# Mutating a minibinder against a polysaccharide biosynthesis enzyme

The target is an Enterobacterales enzyme involved in the biosynthesis of extracellular polysaccharides.

Target sequence, possibly a single domain: MTYPHQPDHITLVITHGVQRDKLTEYEHWLEKLMADAAGFAGYQSVKILRPVHGETIYTVLVRFDNIDNLYQWIQSGQRESREKALASLLSGQEYIELRTQA

Starting binder sequence: SRSSRRILRRVIEFYLEFARSRGISPEEARNQTFKFEDEDGNAFVFSASEAARIKGEEDLDDFIDRLLQ

Predicted structure:
Amino acid sequence: MTYPHQPDHITLVITHGVQRDKLTEYEHWLEKLMADAAGFAGYQSVKILRPVHGETIYTVLVRFDNIDNLYQWIQSGQRESREKALASLLSGQEYIELRTQA
Amino acid sequence: SRSSRRILRRVIEFYLEFARSRGISPEEARNQTFKFEDEDGNAFVFSASEAARIKGEEDLDDFIDRLLQ
């Protein structure tokens, strides 16, 4: 019998291609995103995989203790406001993925 | 598999709300794909257009049944 101890934790994996001349502004946006998420119940961590040299692809992993708490952050007005600014920084479509693996 | 159904339901609801919060029309949503990977590494991929059928033409339970096949 598998008995995962609270298998609810959820990771939102975000992939952003960033316009080369917008990297500094994107880093500022990302800092604000992390600060906003950290104020929500269930927040556990964020990990940023910054682009390798010569590239502009970011991977951001935001972990919450469960999907309901992640959802509260996602639907917040602060996050929605930040997403309007995001579109001007990206070179393509945002990709997201949810994972339940730690 | 019952816990997988529960989490899939919440994941689909998350993506439906995510698309709604972005104000994306059904036509604009056709190019979005949503992916979920469970703890066993199984990937579930569906588009926003598939999710739109849940709101109009399809029961969420039926959609989940297809994903779990």

All structures and effects on binding here are computed, not measured, and reflect how a structure prediction model judges the interface.

## 1. V11->A + Y15->F + T33->I + K35->R

The V11->A + Y15->F + T33->I + K35->R variant's predicted affinity stays about level with the running best, which remains the starting design. In the binder's first helix, A11 loosens the packing on target L98, and F15 lacks the hydroxyl that hydrogen-bonds to that residue's backbone. In its first strand, I33 grazes target I96 and R35 adds a salt bridge to target E97. These changes may cancel, or each may matter little.

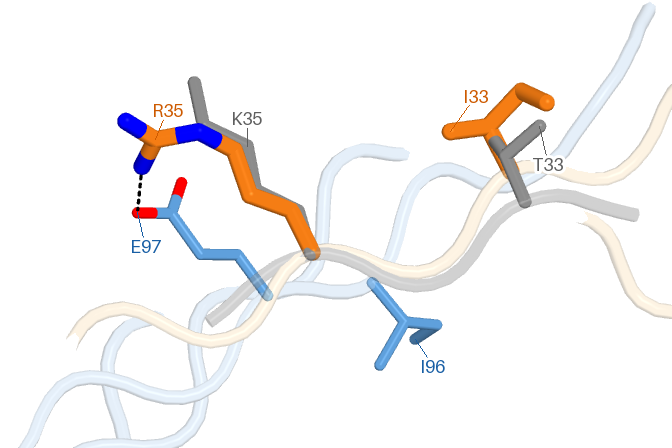
K35->R and T33->I beside target I96 and E97, with old side chains gray, new ones orange and target residues blue. Only one of the repeated predictions is pictured each time, with dashes for its possible hydrogen bonds; only those that persist from model to model count as bonds in the text.

## 2. R10->F + F18->A + K35->I

Binding with R10->F + F18->A + K35->I is predicted to worsen. In the running best, binder R10 lies against target I67 and pairs with target D68, while binder F18 and K35 touch target I96 and E97, respectively. The variant cannot be placed reliably, so the lost charge pair and the lost hydrophobic bulk are only likely causes.

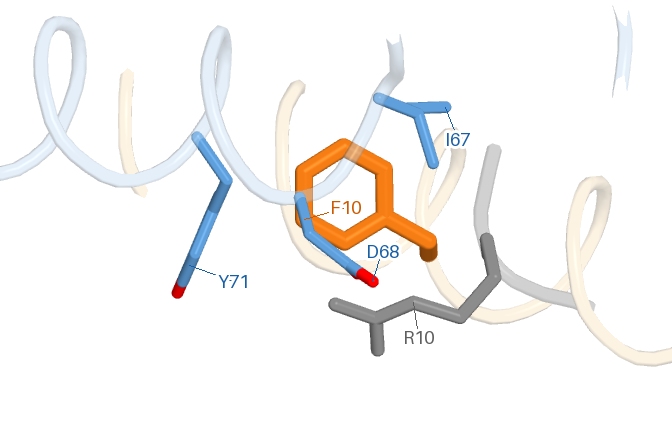
R10->F beside target I67, D68 and Y71.

## 3. K35->R

Carrying K35->R, the binder is expected to bind like the running best, and the mutation is not kept. Arginine preserves the backbone hydrogen bond to target L98 and adds a salt bridge to target E97, while binder I7 loses its packing on target T100. A new salt bridge need not pay, since both charges must shed water to form it.

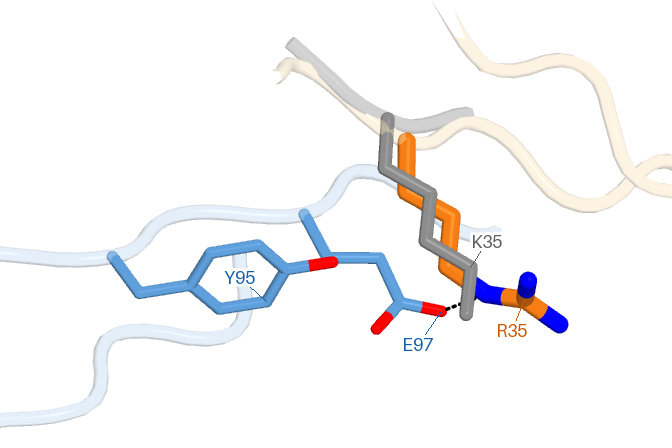
K35->R beside target Y95 and E97.

## 4. R10->F + R22->N + Q32->T

The R10->F + R22->N + Q32->T variant's predicted affinity sinks below the running best. Binder R10 normally pairs with target D68, and the binder's loop residue R22 with target E83 and E94; binder Q32 only brushes target Q93. The new pose is uncertain, but removing arginines that face acidic residues plausibly explains the drop.

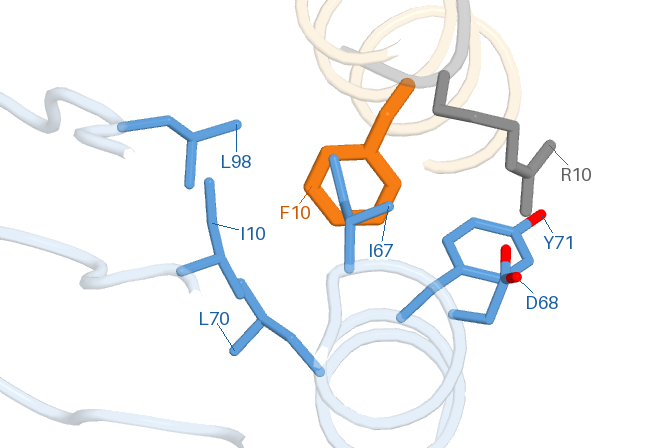
R10->F, overlaid on the earlier pose, with target I10, I67, D68, L70, Y71 and L98.

## 5. I7->E + Y15->F + S21->T + E57->D

Modelled binding with I7->E + Y15->F + S21->T + E57->D improves, making this the running best. In the binder's loop, T21 hydrogen-bonds to target R79, where serine had no lasting contact. Binder F15 still covers target I96 and L98 without tyrosine's hydrogen bond, binder E7 eases off target T100, and position 57 stays clear of the target. The threonine is a reasonable candidate for the gain, but no variant isolates it.

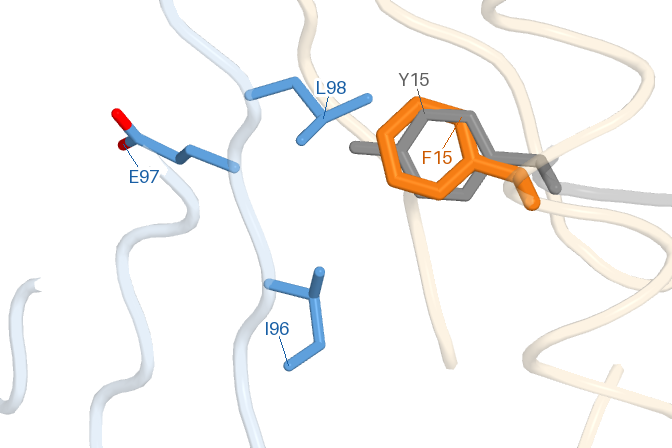
Y15->F beside target I96, E97 and L98.

## 6. R10->Q + F14->D + F15->I + F36->H

Carrying R10->Q + F14->D + F15->I + F36->H, the binder is predicted to bind far worse than the running best, with no dependable pose. Binder F14 fills a hydrophobic pocket of target L12, I67, L70, Y71, I74 and L98, and binder F15 and F36 also cover that last leucine. Burying aspartate there is probably costly, and glutamine cannot keep the salt bridge to target D68.

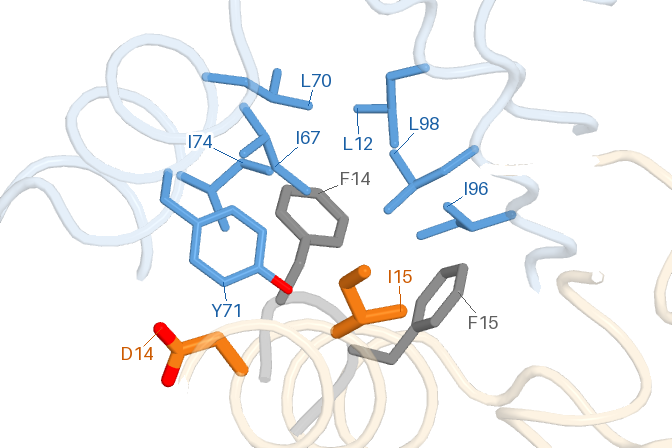
F14->D and F15->I among target L12, I67, L70, Y71, I74, I96 and L98.

## 7. T21->K + T33->N + E39->N

The T21->K + T33->N + E39->N variant's computed affinity falls below the running best. Binder K21 rests on target Q75 in place of threonine's hydrogen bond to target R79. Binder N33 still grazes target I96, and binder N39 keeps the backbone bond to target T100 while adding contact with target Q101. The lost hydrogen bond, or a positive charge near the target's arginine, may be responsible.

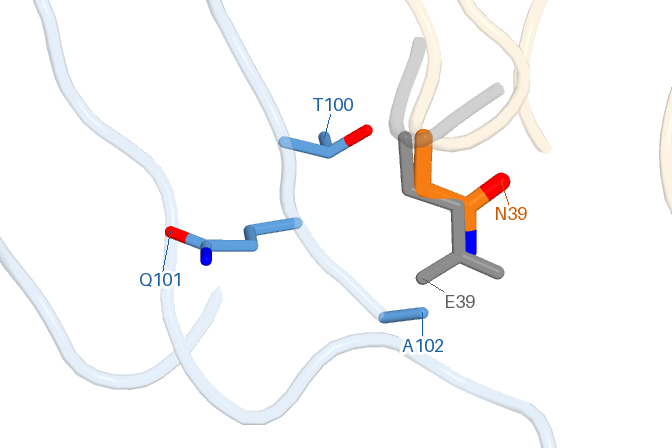
E39->N beside target T100, Q101 and A102.

## 8. F18->I + R22->D + F34->I + E39->R

Predicted binding with F18->I + R22->D + F34->I + E39->R worsens sharply, and the new contacts are unresolved. Aspartate replaces an arginine paired with target E83 and E94, which could turn attraction into repulsion. The binder also loses the F18 ring from target I74, E94 and I96, so the damage may be shared.

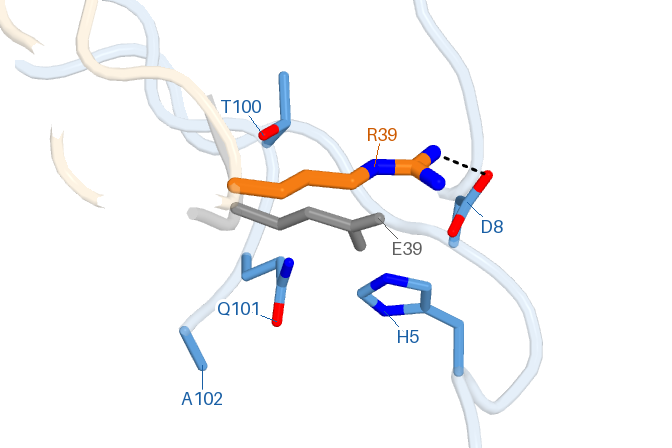
E39->R beside target H5, D8, T100, Q101 and A102.

## 9. F14->Y + R22->P + F34->P

Carrying F14->Y + R22->P + F34->P, the binder is expected to bind far worse than the running best. Without a trustworthy pose, the reasons are inferences. Tyrosine brings a hydroxyl to the hydrophobic pocket, and binder P22 cannot form salt bridges. Binder F34 only skims target I96, but proline there could distort the strand that pairs with the target's backbone.

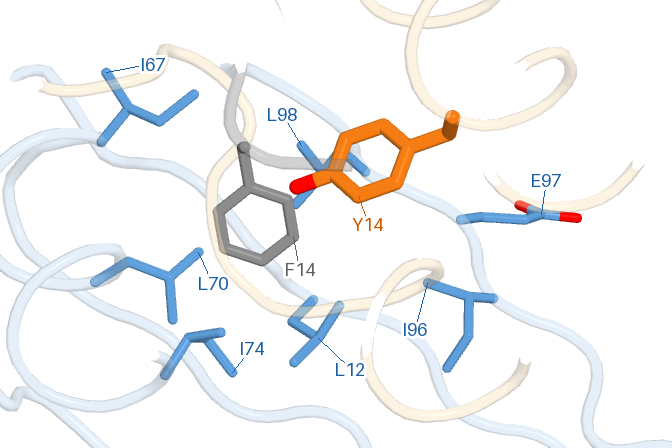
F14->Y, overlaid on the earlier pose, with target L12, I67, L70, I74, I96, E97 and L98.

## 10. E13->L + T33->L + F36->H

The E13->L + T33->L + F36->H variant's predicted affinity sinks far below the running best. Binder E13 and T33 make only glancing contacts, whereas binder F36 lies on target L98 and T100. Polar histidine may cover that patch poorly, although the pose is uncertain and the new leucines could also contribute.

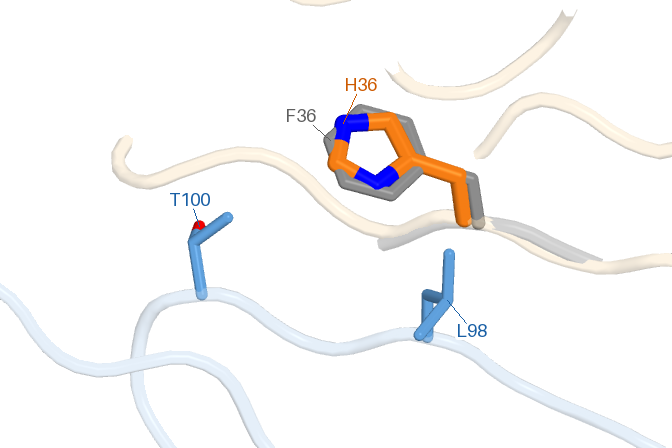
F36->H beside target L98 and T100.

## 11. E7->D + E17->R + F18->L

Binding with E7->D + E17->R + F18->L is computed to worsen. All three sit in the binder's first helix, where E7 grazes target T100, E17 meets target Y71 and Q75, and F18 meets target I74, E94 and I96. No reliable pose emerges, so the contacts cannot say which change hurts.

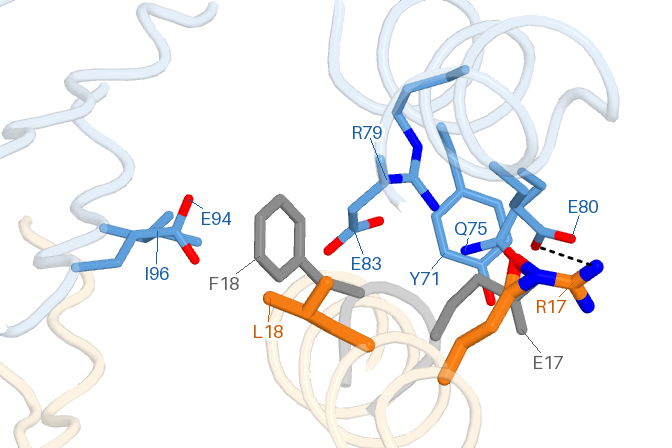
F18->L and E17->R among target Y71, Q75, R79, E80, E83, E94 and I96.

## 12. Q32->H + T33->V + K35->V + E37->M

Carrying Q32->H + T33->V + K35->V + E37->M, the binder is predicted to bind worse than the running best. These mutations lie along the binder's first strand, whose K35 and E37 form backbone hydrogen bonds with target I96, L98 and T100. The variant's placement is unclear. Side chains may matter even in backbone pairing, for example by holding a positive charge beside target E97.

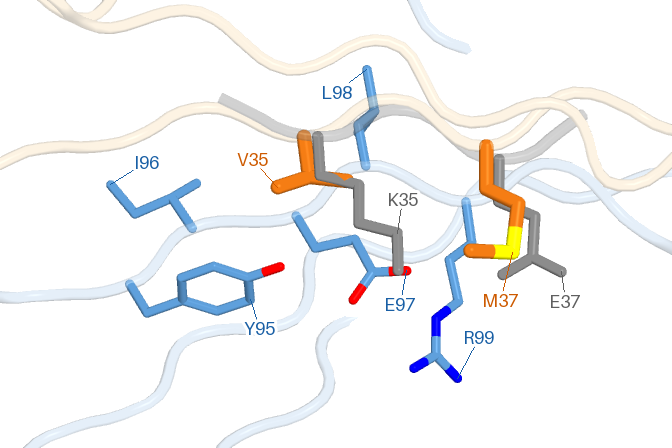
E37->M and K35->V beside target Y95 through R99.

## 13. F14->L + F15->S + F18->S

The F14->L + F15->S + F18->S variant's modelled affinity drops far below the running best. Together these binder rings cover the target's pocket and the adjoining I96. Small, polar serines probably leave much of that surface bare, though there is no firm pose to confirm it.

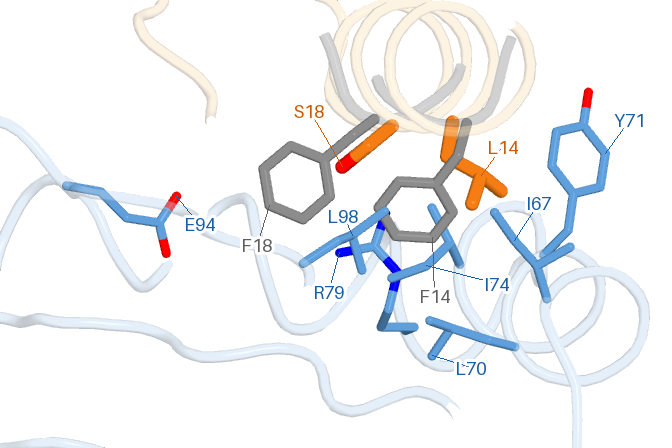
F14->L and F18->S, overlaid on the earlier pose, with target I67, L70, Y71, I74, R79, E94 and L98.

## 14. F15->Y + F34->Q + D38->I

Predicted binding with F15->Y + F34->Q + D38->I worsens greatly. Binder Y15 restores the starting residue over target I96 and L98, while binder F34 and D38 only brush target I96 and T100. These contacts do not explain so large a loss, and the new ones are unknown. The two strand residues may support the binder's own fold.

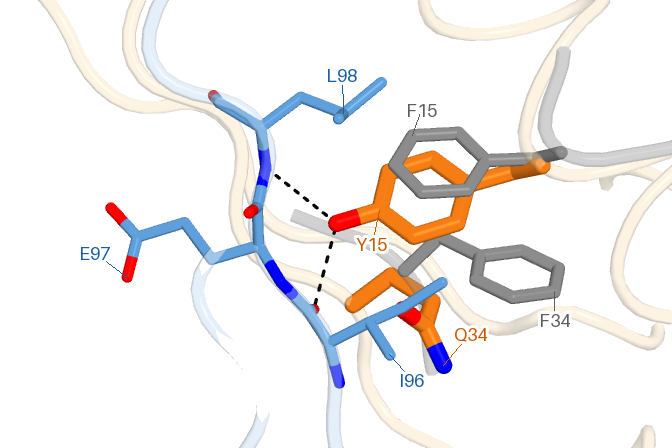
F15->Y and F34->Q beside target I96, E97 and L98.

## 15. E7->F + F14->Y + F15->H + Q32->H

Carrying E7->F + F14->Y + F15->H + Q32->H, the binder is expected to bind far worse than the running best, and it finds no convincing pose. Binder E7 and Q32 touch the target only lightly. The likelier trouble is at binder positions 14 and 15, where polar groups replace plain hydrocarbon rings against target L98 and its neighbours.

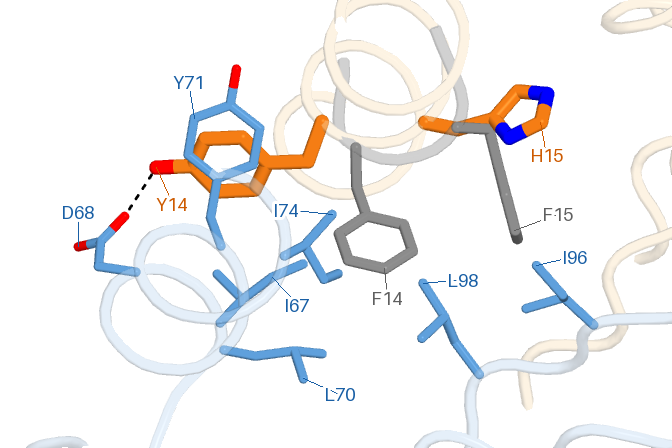
F14->Y and F15->H among target I67, D68, L70, Y71, I74, I96 and L98.

## 16. E7->Y + F14->M + R22->Y + E28->Q

The E7->Y + F14->M + R22->Y + E28->Q variant's predicted affinity falls far below the running best. Binder E7 and E28 are peripheral, but tyrosine at 22 forfeits the salt bridges to target E83 and E94, and flexible methionine may fit the pocket less well. With the pose unsettled, neither explanation is certain.

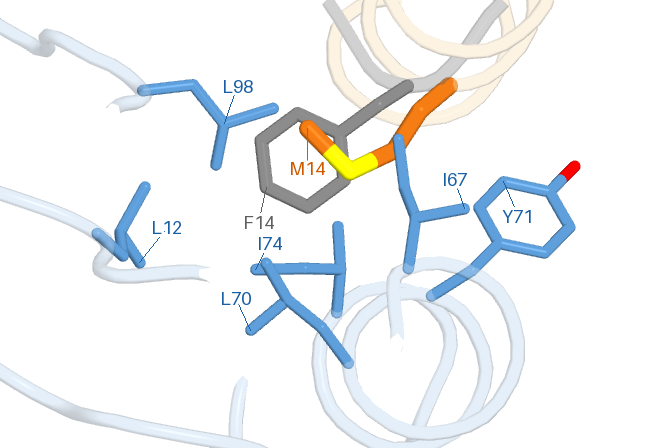
F14->M among target L12, I67, L70, Y71, I74 and L98.

## 17. F14->I + E17->K + Q32->K

Binding with F14->I + E17->K + Q32->K is predicted to improve, and all three mutations join the running best. Binder I14 keeps the pocket contacts except target L12, so a ring is not required there. Binder K17 leaves target Y71, lies along target I74 and Q75, and forms a salt bridge with target E80. Binder K32 turns a glancing contact into a salt bridge with target E94.

Elsewhere, binder R6 pairs with target D68 and binder F18 reaches target L12. Better charge matching plausibly helps, but its share cannot be separated from that of the repacked pocket.

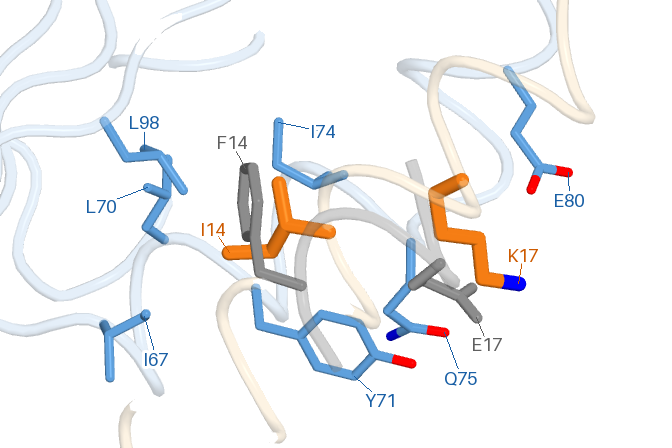
F14->I and E17->K among target I67, L70, Y71, I74, Q75, E80 and L98.

## 18. F18->L

Carrying F18->L, the binder is predicted to bind better than the running best and replaces it. Leucine keeps target I74 and I96 but gives up target L12. Binder F15 loses contact with target I96, while binder T33 gains a backbone hydrogen bond with target E94. The smaller side chain may let the strands pair more fully. The same mutation was part of the loss in variant 11, so its companions or the earlier background probably mattered there.

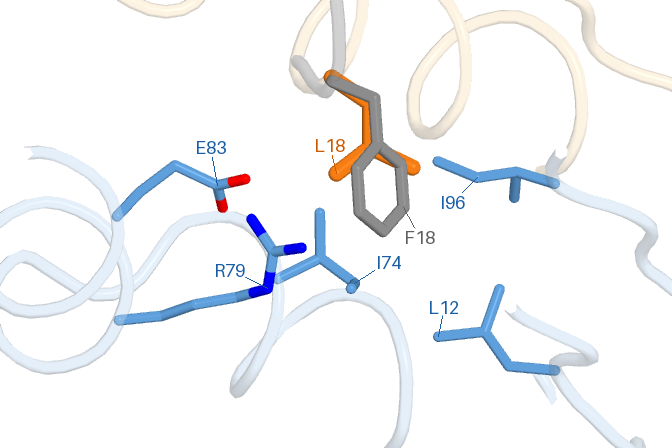
F18->L beside target L12, I74, R79, E83 and I96.

## 19. V11->R + N31->E + E37->S + D38->E

The V11->R + N31->E + E37->S + D38->E variant's predicted affinity sinks far below the running best. Binder R11 adds contacts with target L98 and T100, but binder E31 and E38 make no lasting contact. Binder S37 hydrogen-bonds to target E97 yet loses the backbone bonds to target L98 and T100, and binder T33 loses those to target E94 and I96. The strands seem to peel apart, which probably outweighs the added contacts.

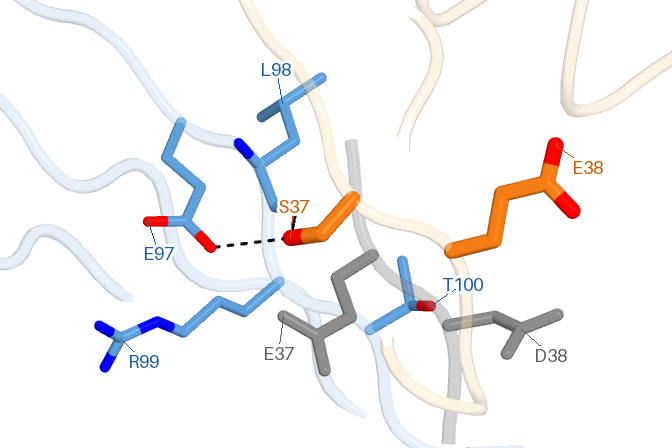
E37->S and D38->E beside target E97, L98, R99 and T100.

## What the target wants from a binder

The overall best is variant 18, which has a confidently modelled interface and is predicted to bind far better than the start. It carries I7->E + F14->I + Y15->F + E17->K + F18->L + S21->T + Q32->K + E57->D.

Final binder sequence: SRSSRRELRRVIEIFLKLARTRGISPEEARNKTFKFEDEDGNAFVFSASEAARIKGDEDLDDFIDRLLQ

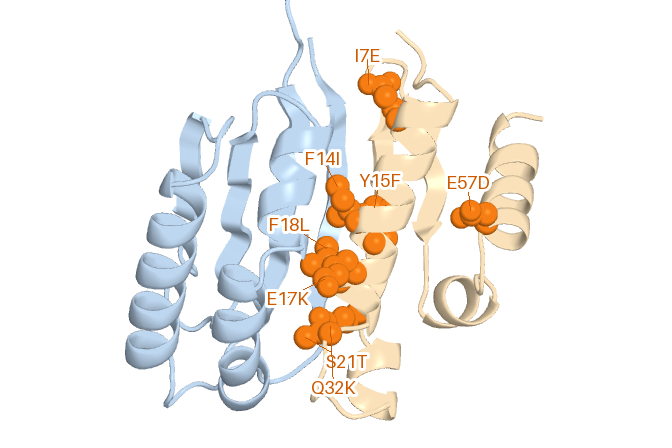
The final complex, with the target pale blue, the binder pale orange and side chains that differ from the start as orange spheres.

The predictions favor a binder strand whose positions 33, 35 and 37 pair with the target's backbone from E94 to T100. Beside it, they favor hydrophobic side chains: isoleucine at binder position 14 in the pocket, leucine at 18 against target I74 and I96, and phenylalanines at 15, 34 and 36 over target I96 and L98. Bigger is not always better, as F18->L, the only improvement isolated to one mutation, shows.

Around this core, the favored design sets positive charges against the target's acids: binder R6 and R10 at target D68, binder K17 at target E80, and binder K32 at target E94. It also keeps binder T21 and R22. Every variant replacing R22 fares worse, although always with other mutations, and its salt bridges are absent from the final interface.

The predictions disfavor combinations that put polar or charged residues in the hydrophobic core, strip away the binder's arginines at 10 or 22, or disturb the paired strand.